# A helical minibinder against a STAS-like domain

The surface covered by the binder was a patchwork of loops and helices on a STAS-like domain-containing protein from Levilactobacillus. All structures and outcomes here were predicted by computation, and real binding may differ.

Target sequence: MTTINVKDVSEGDVLSPFGGKALGDRILKENENFPVTLDFKDSGSHTSLFFNAMFSVLKGIDDSSIINDIKLINETDLDVDTYRRSRDTFLDKKESTDSHDKL

Starting sequence of the 90-residue binder: SAEKRRKAAEERALLNMAAAAFEEIMAEVKRRPDLRNPAKLRRLIRRIVRKQFRKFKRRFPKQLARADMDAVVDDISRRHTRAVRKWFAQ

Backbone model:
């Protein structure tokens, strides 16, 4: 188990996808140290671009159950909703792609 | 409470406006190589952020005085400029 400081990793870039990408890259590095906790202390609220980019980086993980073992602490109420919507969109898109996986 | 829900809706709308602005900015940055020029980049970003902010103001007309409007636009524009410069550097 490992705890990632979101503000440090994103360098305070909460509005653009690049902070989210940095966070996703960091989560990948901890794939073997499962589960991962994201600590949002002092990071404020984040956009859908942030979380969509984070999940886009995690697209390469074969085992999507890892997505459900990412835990959040100190997140804002808005982050809860934004994160959930981005995660659900990502998982729904992955399932839809698997259903249409034809040559 | 009603005030708490209204403030949450306002904050969400600001985040959505900032995200929409960033998407439009990146579409232009990818199309126009001259936007590596810092002055041109800042002008474009401020124009797009202001345009998107007018949509927010129509939804929340009572929330911001004109001075507060300029401060919000400036803050978001500065943050997006920093993000685009990071993208150029990678």
């Amino acid at each position: 188990m490992t705890t990632i400081n979101v503000k440090d990793v994103s360098e305070g870039d909460v509005l653009s996808p690049f902070g989210g990408k940095a966070l996703g890259d960091r989560i990948l590095k901890e794939n073997e140290n499962f589960p991962v906790t994201l600590d949002f202390k002092d990071s404020g609220s984040h956009t859908s671009l942030f979380f969509n980019a984070m999940f886009s980086v995690l697209k390469g993980i074969d085992d999507s159950s890892i997505i459900n073992d990412i835990k959040l602490i100190n997140e804002t109420d808005l982050d809860v909703d934004t994160y959930r919507r981005s995660r659900d969109t990502f998982l729904d898109k992955k399932e839809s792609t698997d259903s249409h996986d034809k040559l | 409470s009603a005030e708490k829900r209204r403030k949450a809706a306002e904050e969400r709308a600001l985040l959505n406006m900032a995200a929409a602005a960033f998407e439009e900015i990146m579409a232009e940055v990818k199309r126009r190589p001259d936007l590596r020029n810092p002055a041109k980049l800042r002008r474009l970003i401020r124009r797009i952020v202001r345009k998107q902010f007018r949509k927010f103001k129509r939804r929340f007309p009572k929330q911001l005085a004109r001075a507060d409007m300029d401060a919000v636009v400036d803050d978001i524009s500065r943050r997006h400029t920093r993000a685009v410069r990071k993208w150029f550097a990678q």

The binder's first helix lay along the target's Ser45 to Leu49 stretch, reaching Leu78 and Asp81 on one side and Leu15 to Phe18 on the other. Its third helix also met target Leu15 and Phe18. Each round tested one or two swaps in the current lead, initially the starting design.

## 1. p.Phe22Leu

Upon p.Phe22Leu, the complex was predicted to form far less readily. The binder's Phe22, in the first helix, had rested against target Ser16, Pro17, Phe18 and Leu49. With leucine, no reliable arrangement emerged, suggesting that a smaller side chain could not span this largely nonpolar patch.

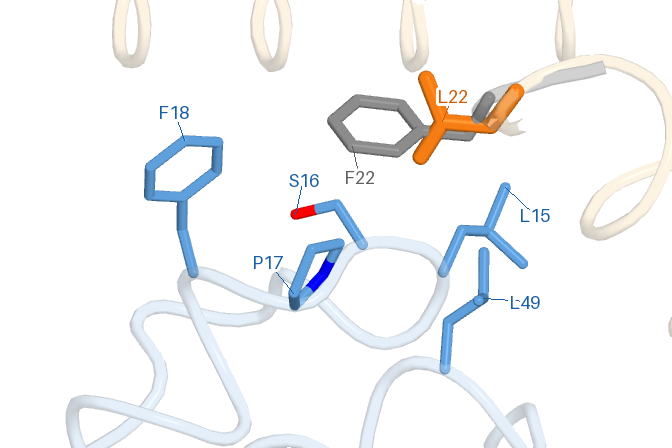
The p.Phe22Leu swap near target Pro17, Phe18 and Leu49, with the old side chain gray, the new one orange and target residues blue. These views use one predicted model apiece and draw its polar contacts as dashes; the discussion ignores those that don't recur across predictions.

## 2. p.Arg79Met/p.Ala83Leu

The p.Arg79Met/p.Ala83Leu variant was expected to bind much worse. In the binder's third helix, Arg79 had lain against target Leu15 and Ala83 against target Phe18. The variant could not be placed with confidence. Lost charge or added bulk might have been responsible, but the paired swaps could not be separated.

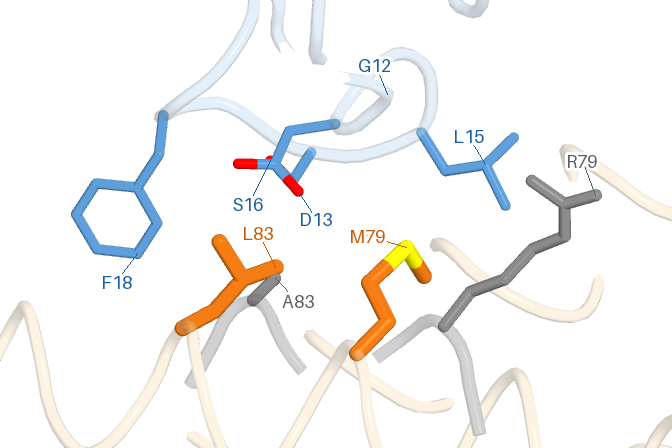
The p.Arg79Met/p.Ala83Leu swaps near target Asp13, Leu15 and Phe18.

## 3. p.Asp34Glu

With p.Asp34Glu, predicted affinity stayed put. This binder loop position made no lasting contact with the target as either residue, and the swap preserved its charge. The starting design remained the current lead.

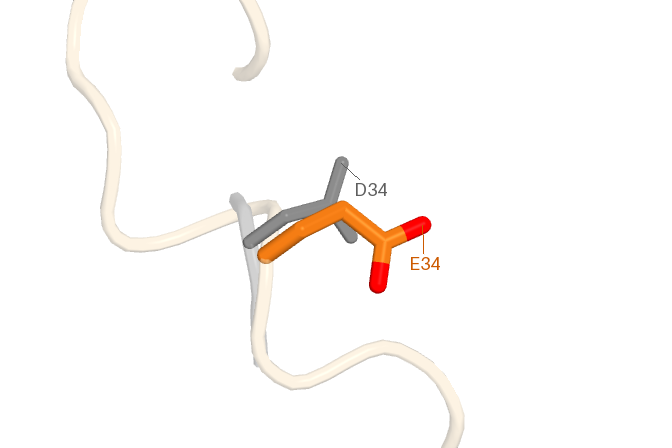
The p.Asp34Glu swap, with no target residue close enough to draw.

## 4. p.Ala83Met

For p.Ala83Met, modelled binding showed a large loss relative to the current lead. The contact between the binder's alanine and target Phe18 gave way to an uncertain pose. Both larger residues tried here had appeared in much poorer variants, implying little room between helix and aromatic ring.

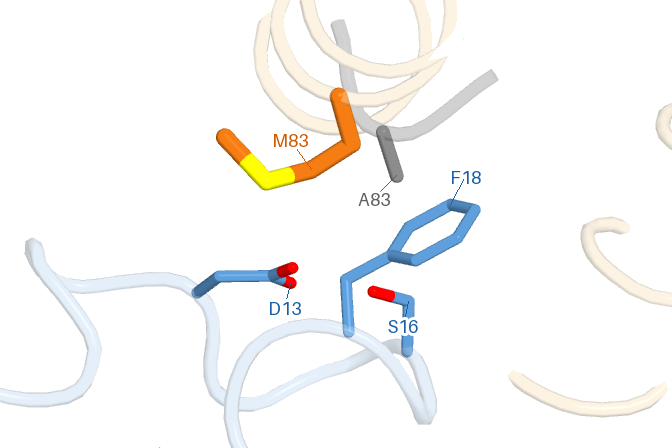
The p.Ala83Met swap near target Asp13, Ser16 and Phe18.

## 5. p.Ala19Tyr

The p.Ala19Tyr swap sharply worsened predicted affinity. Binder Ala19, in the first helix, had nestled against target Thr47 and Leu49, whereas the tyrosine variant found no dependable position on the target. A broad, rigid ring probably did not fit there.

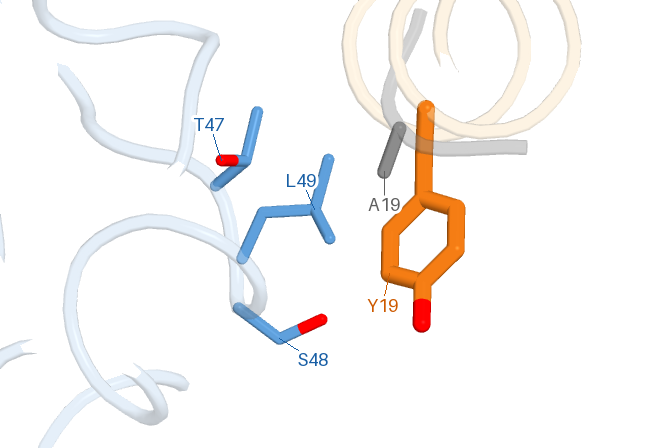
The p.Ala19Tyr swap near target Thr47, Ser48 and Leu49.

## 6. p.Phe22Val/p.Met26Gln

The prediction for p.Phe22Val/p.Met26Gln was that binding went down. Binder Val22 retained target Ser16 and Leu49 but no longer reached Pro17 or Phe18. A helical turn away, Gln26 met target Pro17, where methionine had only grazed Phe18.

Binder Leu15 also lost target Thr47, while binder Arg79 and His80 lost target Leu15. The result fitted a need for the ring at position 22, although the glutamine's share was unknown.

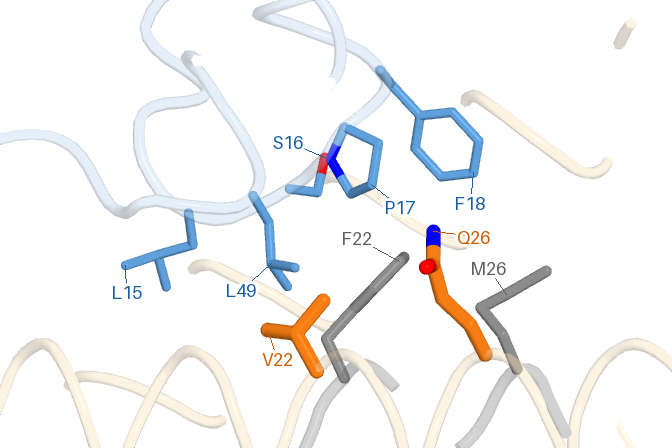
The p.Phe22Val/p.Met26Gln swaps near target Ser16, Pro17, Phe18 and Leu49.

## 7. p.Leu15Phe

Upon p.Leu15Phe, the modelled complex formed much less readily. The binder's Leu15, in the first helix, had leaned on target Thr47, and phenylalanine left the pose unresolved. The ring was presumably too large or the wrong shape for this loop.

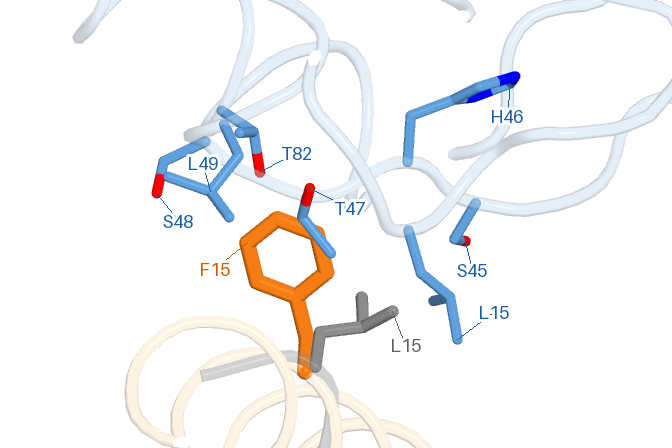
The p.Leu15Phe variant laid onto the earlier design's pose, near target Ser45, His46 and Thr47.

## 8. p.Glu11Tyr

The p.Glu11Tyr variant was predicted to bind worse. In the first helix, binder Glu11 had hydrogen-bonded to target Ser45 and lain against target Leu78. Tyrosine kept only the Leu78 contact, and binder Ala19 parted from target Thr47. That more distant loss suggested that the ring had disturbed the seating of the helix.

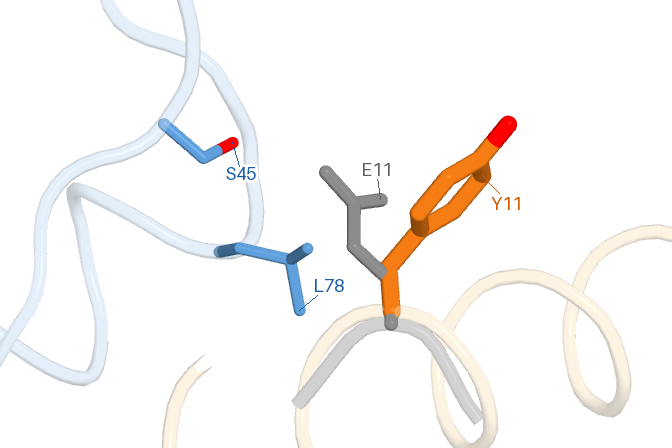
The p.Glu11Tyr swap near target Ser45 and Leu78.

## 9. p.Ala19Glu

With p.Ala19Glu, predicted affinity increased. Binder Glu19 kept alanine's contact with target Leu49 and traded the one with Thr47 for a hydrogen bond to the Ser48 backbone. Binder Leu15 additionally reached target Ser45.

Carboxylates readily accept hydrogen bonds from backbone amides, and a slender, flexible side chain could plausibly settle where tyrosine had not. This variant became the current lead.

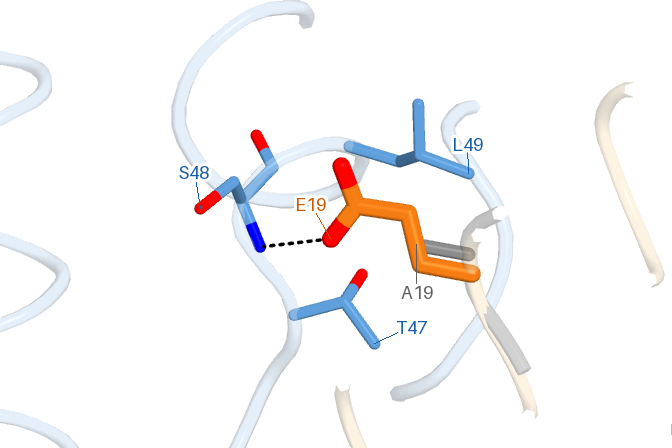
The p.Ala19Glu swap near target Thr47, Ser48 and Leu49.

## 10. p.Arg82Lys/p.Trp87Phe

For p.Arg82Lys/p.Trp87Phe, computed binding was on a par with the current lead. In the third helix, binder residue 82 merely brushed target Glu11 before and after, and Phe87 met target Phe18 as tryptophan had. Preserving charge and aromatic character apparently sufficed, even though binder Glu19 lost its backbone hydrogen bond. Neither swap was retained.

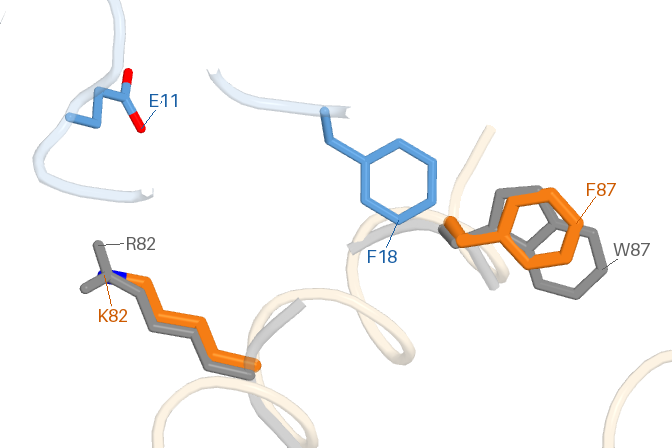
The p.Arg82Lys/p.Trp87Phe swaps near target Glu11 and Phe18.

## 11. p.Phe88Leu

The p.Phe88Leu swap improved predicted affinity. Neither residue, near the end of the binder's third helix, held a steady contact with the target, and the bond from binder Glu19 to target Ser48 dropped out. The contacts therefore did not explain the gain. Leu88 joined Glu19 in the current lead.

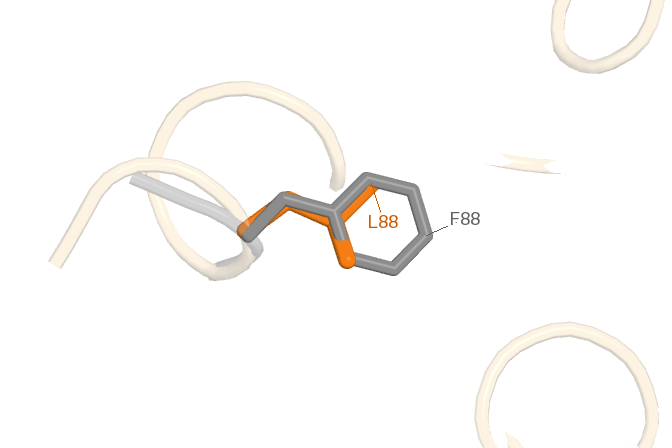
The p.Phe88Leu swap, with no target residue close enough to draw.

## 12. p.Ala8Glu/p.Met26Phe

The prediction for p.Ala8Glu/p.Met26Phe was that binding went up. In the first helix, binder Phe26 settled against target Phe18, which methionine had scarcely reached. Binder Glu8 replaced alanine's glancing contact with target Leu78 and sat near the like-charged Asp77, while binder Lys4 gained a salt bridge to that aspartate.

The aromatic pairing and the salt bridge could each have outweighed any repulsion, but neither swap was tested alone. Both were carried forward.

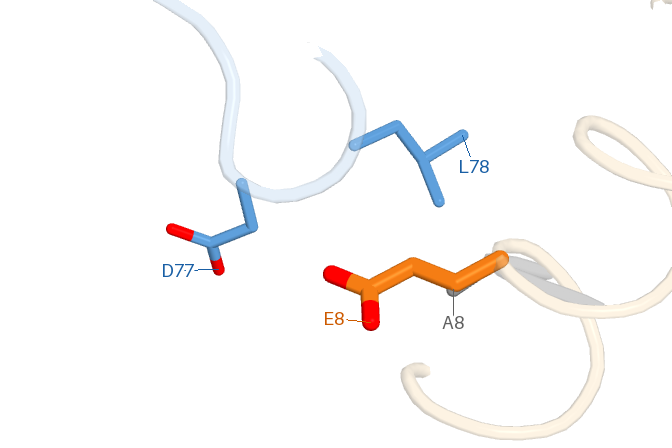
The p.Ala8Glu swap near target Asp77 and Leu78.

## 13. p.Leu15Phe

Upon p.Leu15Phe in the updated lead, the complex was predicted to form far less readily. Binder Leu15 had touched target Ser45 and Thr47; phenylalanine kept these and added target Leu15 and His46. Wider contact thus came with a poorer result, consistent with crowding, as inferred in round 7.

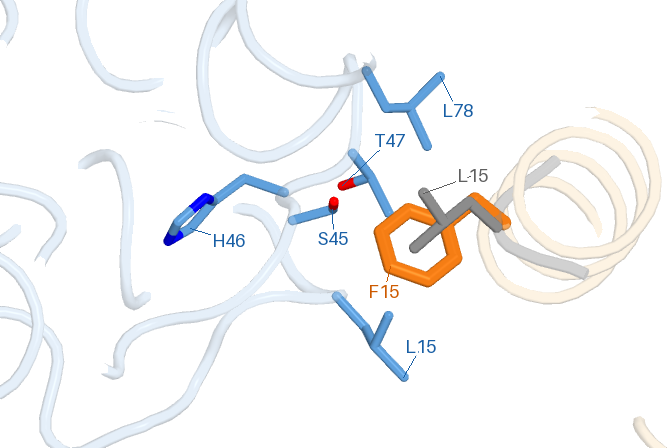
The p.Leu15Phe swap near target Leu15, Ser45, His46 and Thr47.

## 14. p.Arg54Leu

The p.Arg54Leu variant was expected to bind about as well as the current lead. Position 54, in the binder's second helix, stayed out of steady contact with the target, which probably explained why removing its charge mattered little. The swap was not kept.

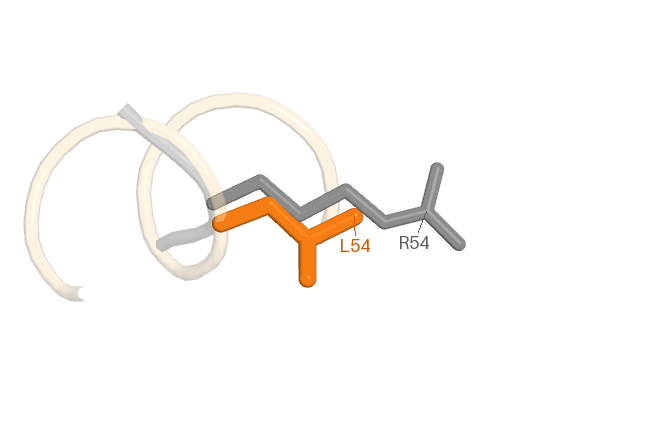
The p.Arg54Leu swap, with no target residue close enough to draw.

## 15. p.Glu23Arg

With p.Glu23Arg, predicted affinity held steady. Both residues lay against target Leu49 from the binder's first helix. The contact likely used the hydrocarbon stem that they share, leaving the sign of the charge unimportant. Glu23 stayed.

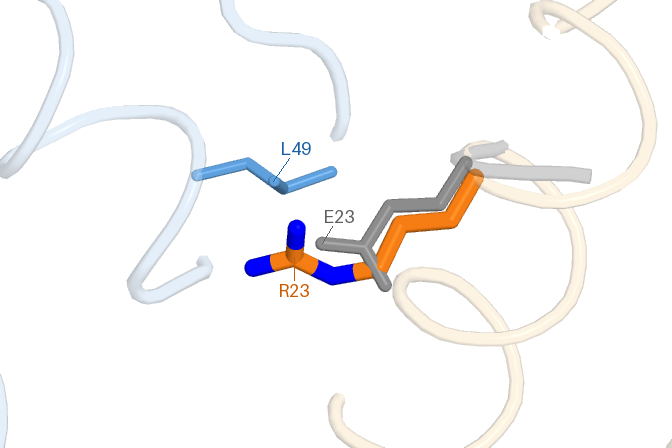
The p.Glu23Arg swap near target Leu49.

## 16. p.Asp34Glu/p.Arg79Gln

For p.Asp34Glu/p.Arg79Gln, modelled binding fell below that of the current lead. Binder residue 34 remained away from the target, and Gln79 still touched target Leu15, so the contacts offered no explanation. Because p.Asp34Glu alone had been neutral in the starting design, suspicion fell on the loss of arginine's length or charge.

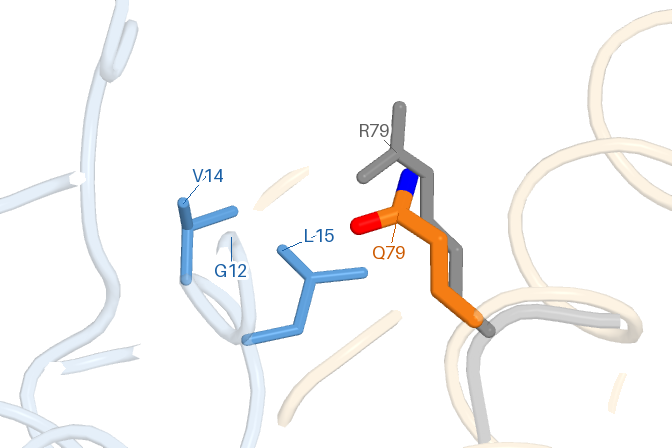
The p.Arg79Gln swap near target Gly12, Val14 and Leu15.

## 17. p.Glu11Tyr

The p.Glu11Tyr swap, applied to the current lead, greatly worsened predicted affinity. Binder Tyr11 pressed against target Ser45 and Leu78 but lacked glutamate's hydrogen bond to the serine. As in round 8, the ring seemed poorly accommodated.

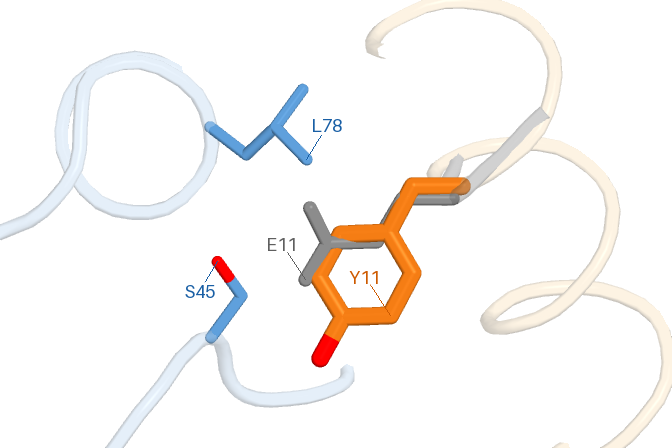
The p.Glu11Tyr swap near target Ser45 and Leu78.

## 18. p.Glu11Leu

The prediction for p.Glu11Leu was that binding stayed flat. Binder Leu11 kept the contact with target Leu78 and gave up the hydrogen bond to Ser45. That bond thus appeared dispensable, pointing to bulk or shape as tyrosine's problem. The current lead retained Glu11.

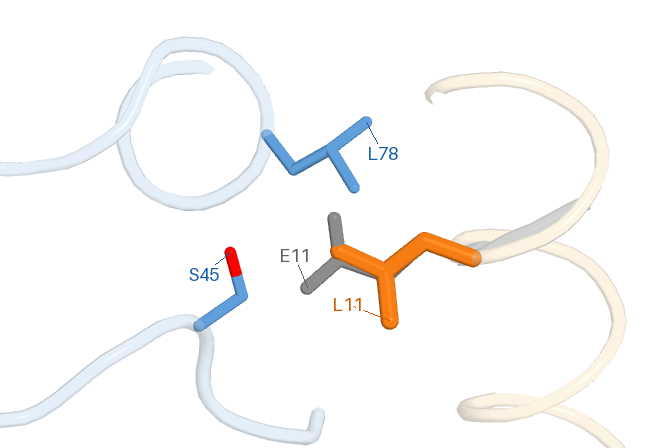
The p.Glu11Leu swap near target Ser45 and Leu78.

## 19. p.Arg12Lys

Upon p.Arg12Lys, the complex was predicted to form about as readily. From the binder's first helix, lysine still lay against target Leu78 and near the like-charged Arg85, but lost arginine's salt bridge to Asp81. The bridge apparently contributed little, and the swap was not adopted.

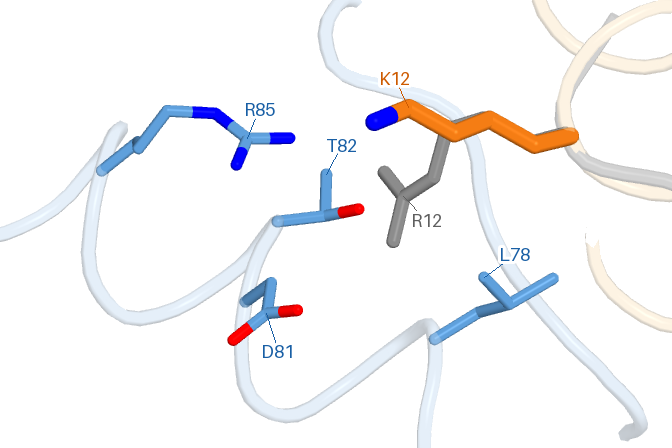
The p.Arg12Lys swap near target Leu78, Asp81 and Arg85.

## What the target favored

The best design was the one from round 12, carrying p.Ala8Glu/p.Ala19Glu/p.Met26Phe/p.Phe88Leu. It was predicted to bind far better than the starting design, with a confidently modelled interface.

Final sequence: SAEKRRKEAEERALLNMAEAAFEEIFAEVKRRPDLRNPAKLRRLIRRIVRKQFRKFKRRFPKQLARADMDAVVDDISRRHTRAVRKWLAQ

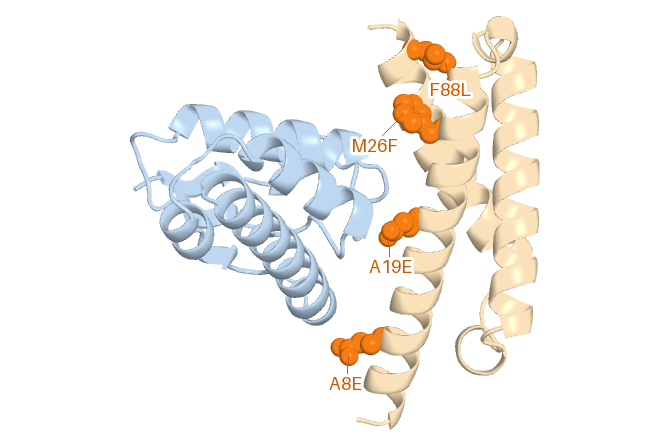
The whole final complex, with the target pale blue, the binder pale orange and the side chains that differ from the start as orange spheres.

The predictions favored aromatic cover around target Phe18: phenylalanine at binder position 22, and tryptophan or phenylalanine at 87. Phe26 extended that cover, although its benefit was seen only together with Glu8. Along target Ser45 to Leu49, they favored leucine at binder position 15 and glutamate at 19, whose backbone hydrogen bond came and went between models but was present in the final complex. Beside target Leu78, glutamate or leucine served at binder position 11, and arginine or lysine at 12. Binder position 23 accepted either charge, and Leu88 helped for reasons unseen at the interface.

The changes to avoid, by the same predictions, were aromatic rings at binder positions 11, 15 and 19, shrinking Phe22, enlarging Ala83 and, less certainly, replacing Arg79.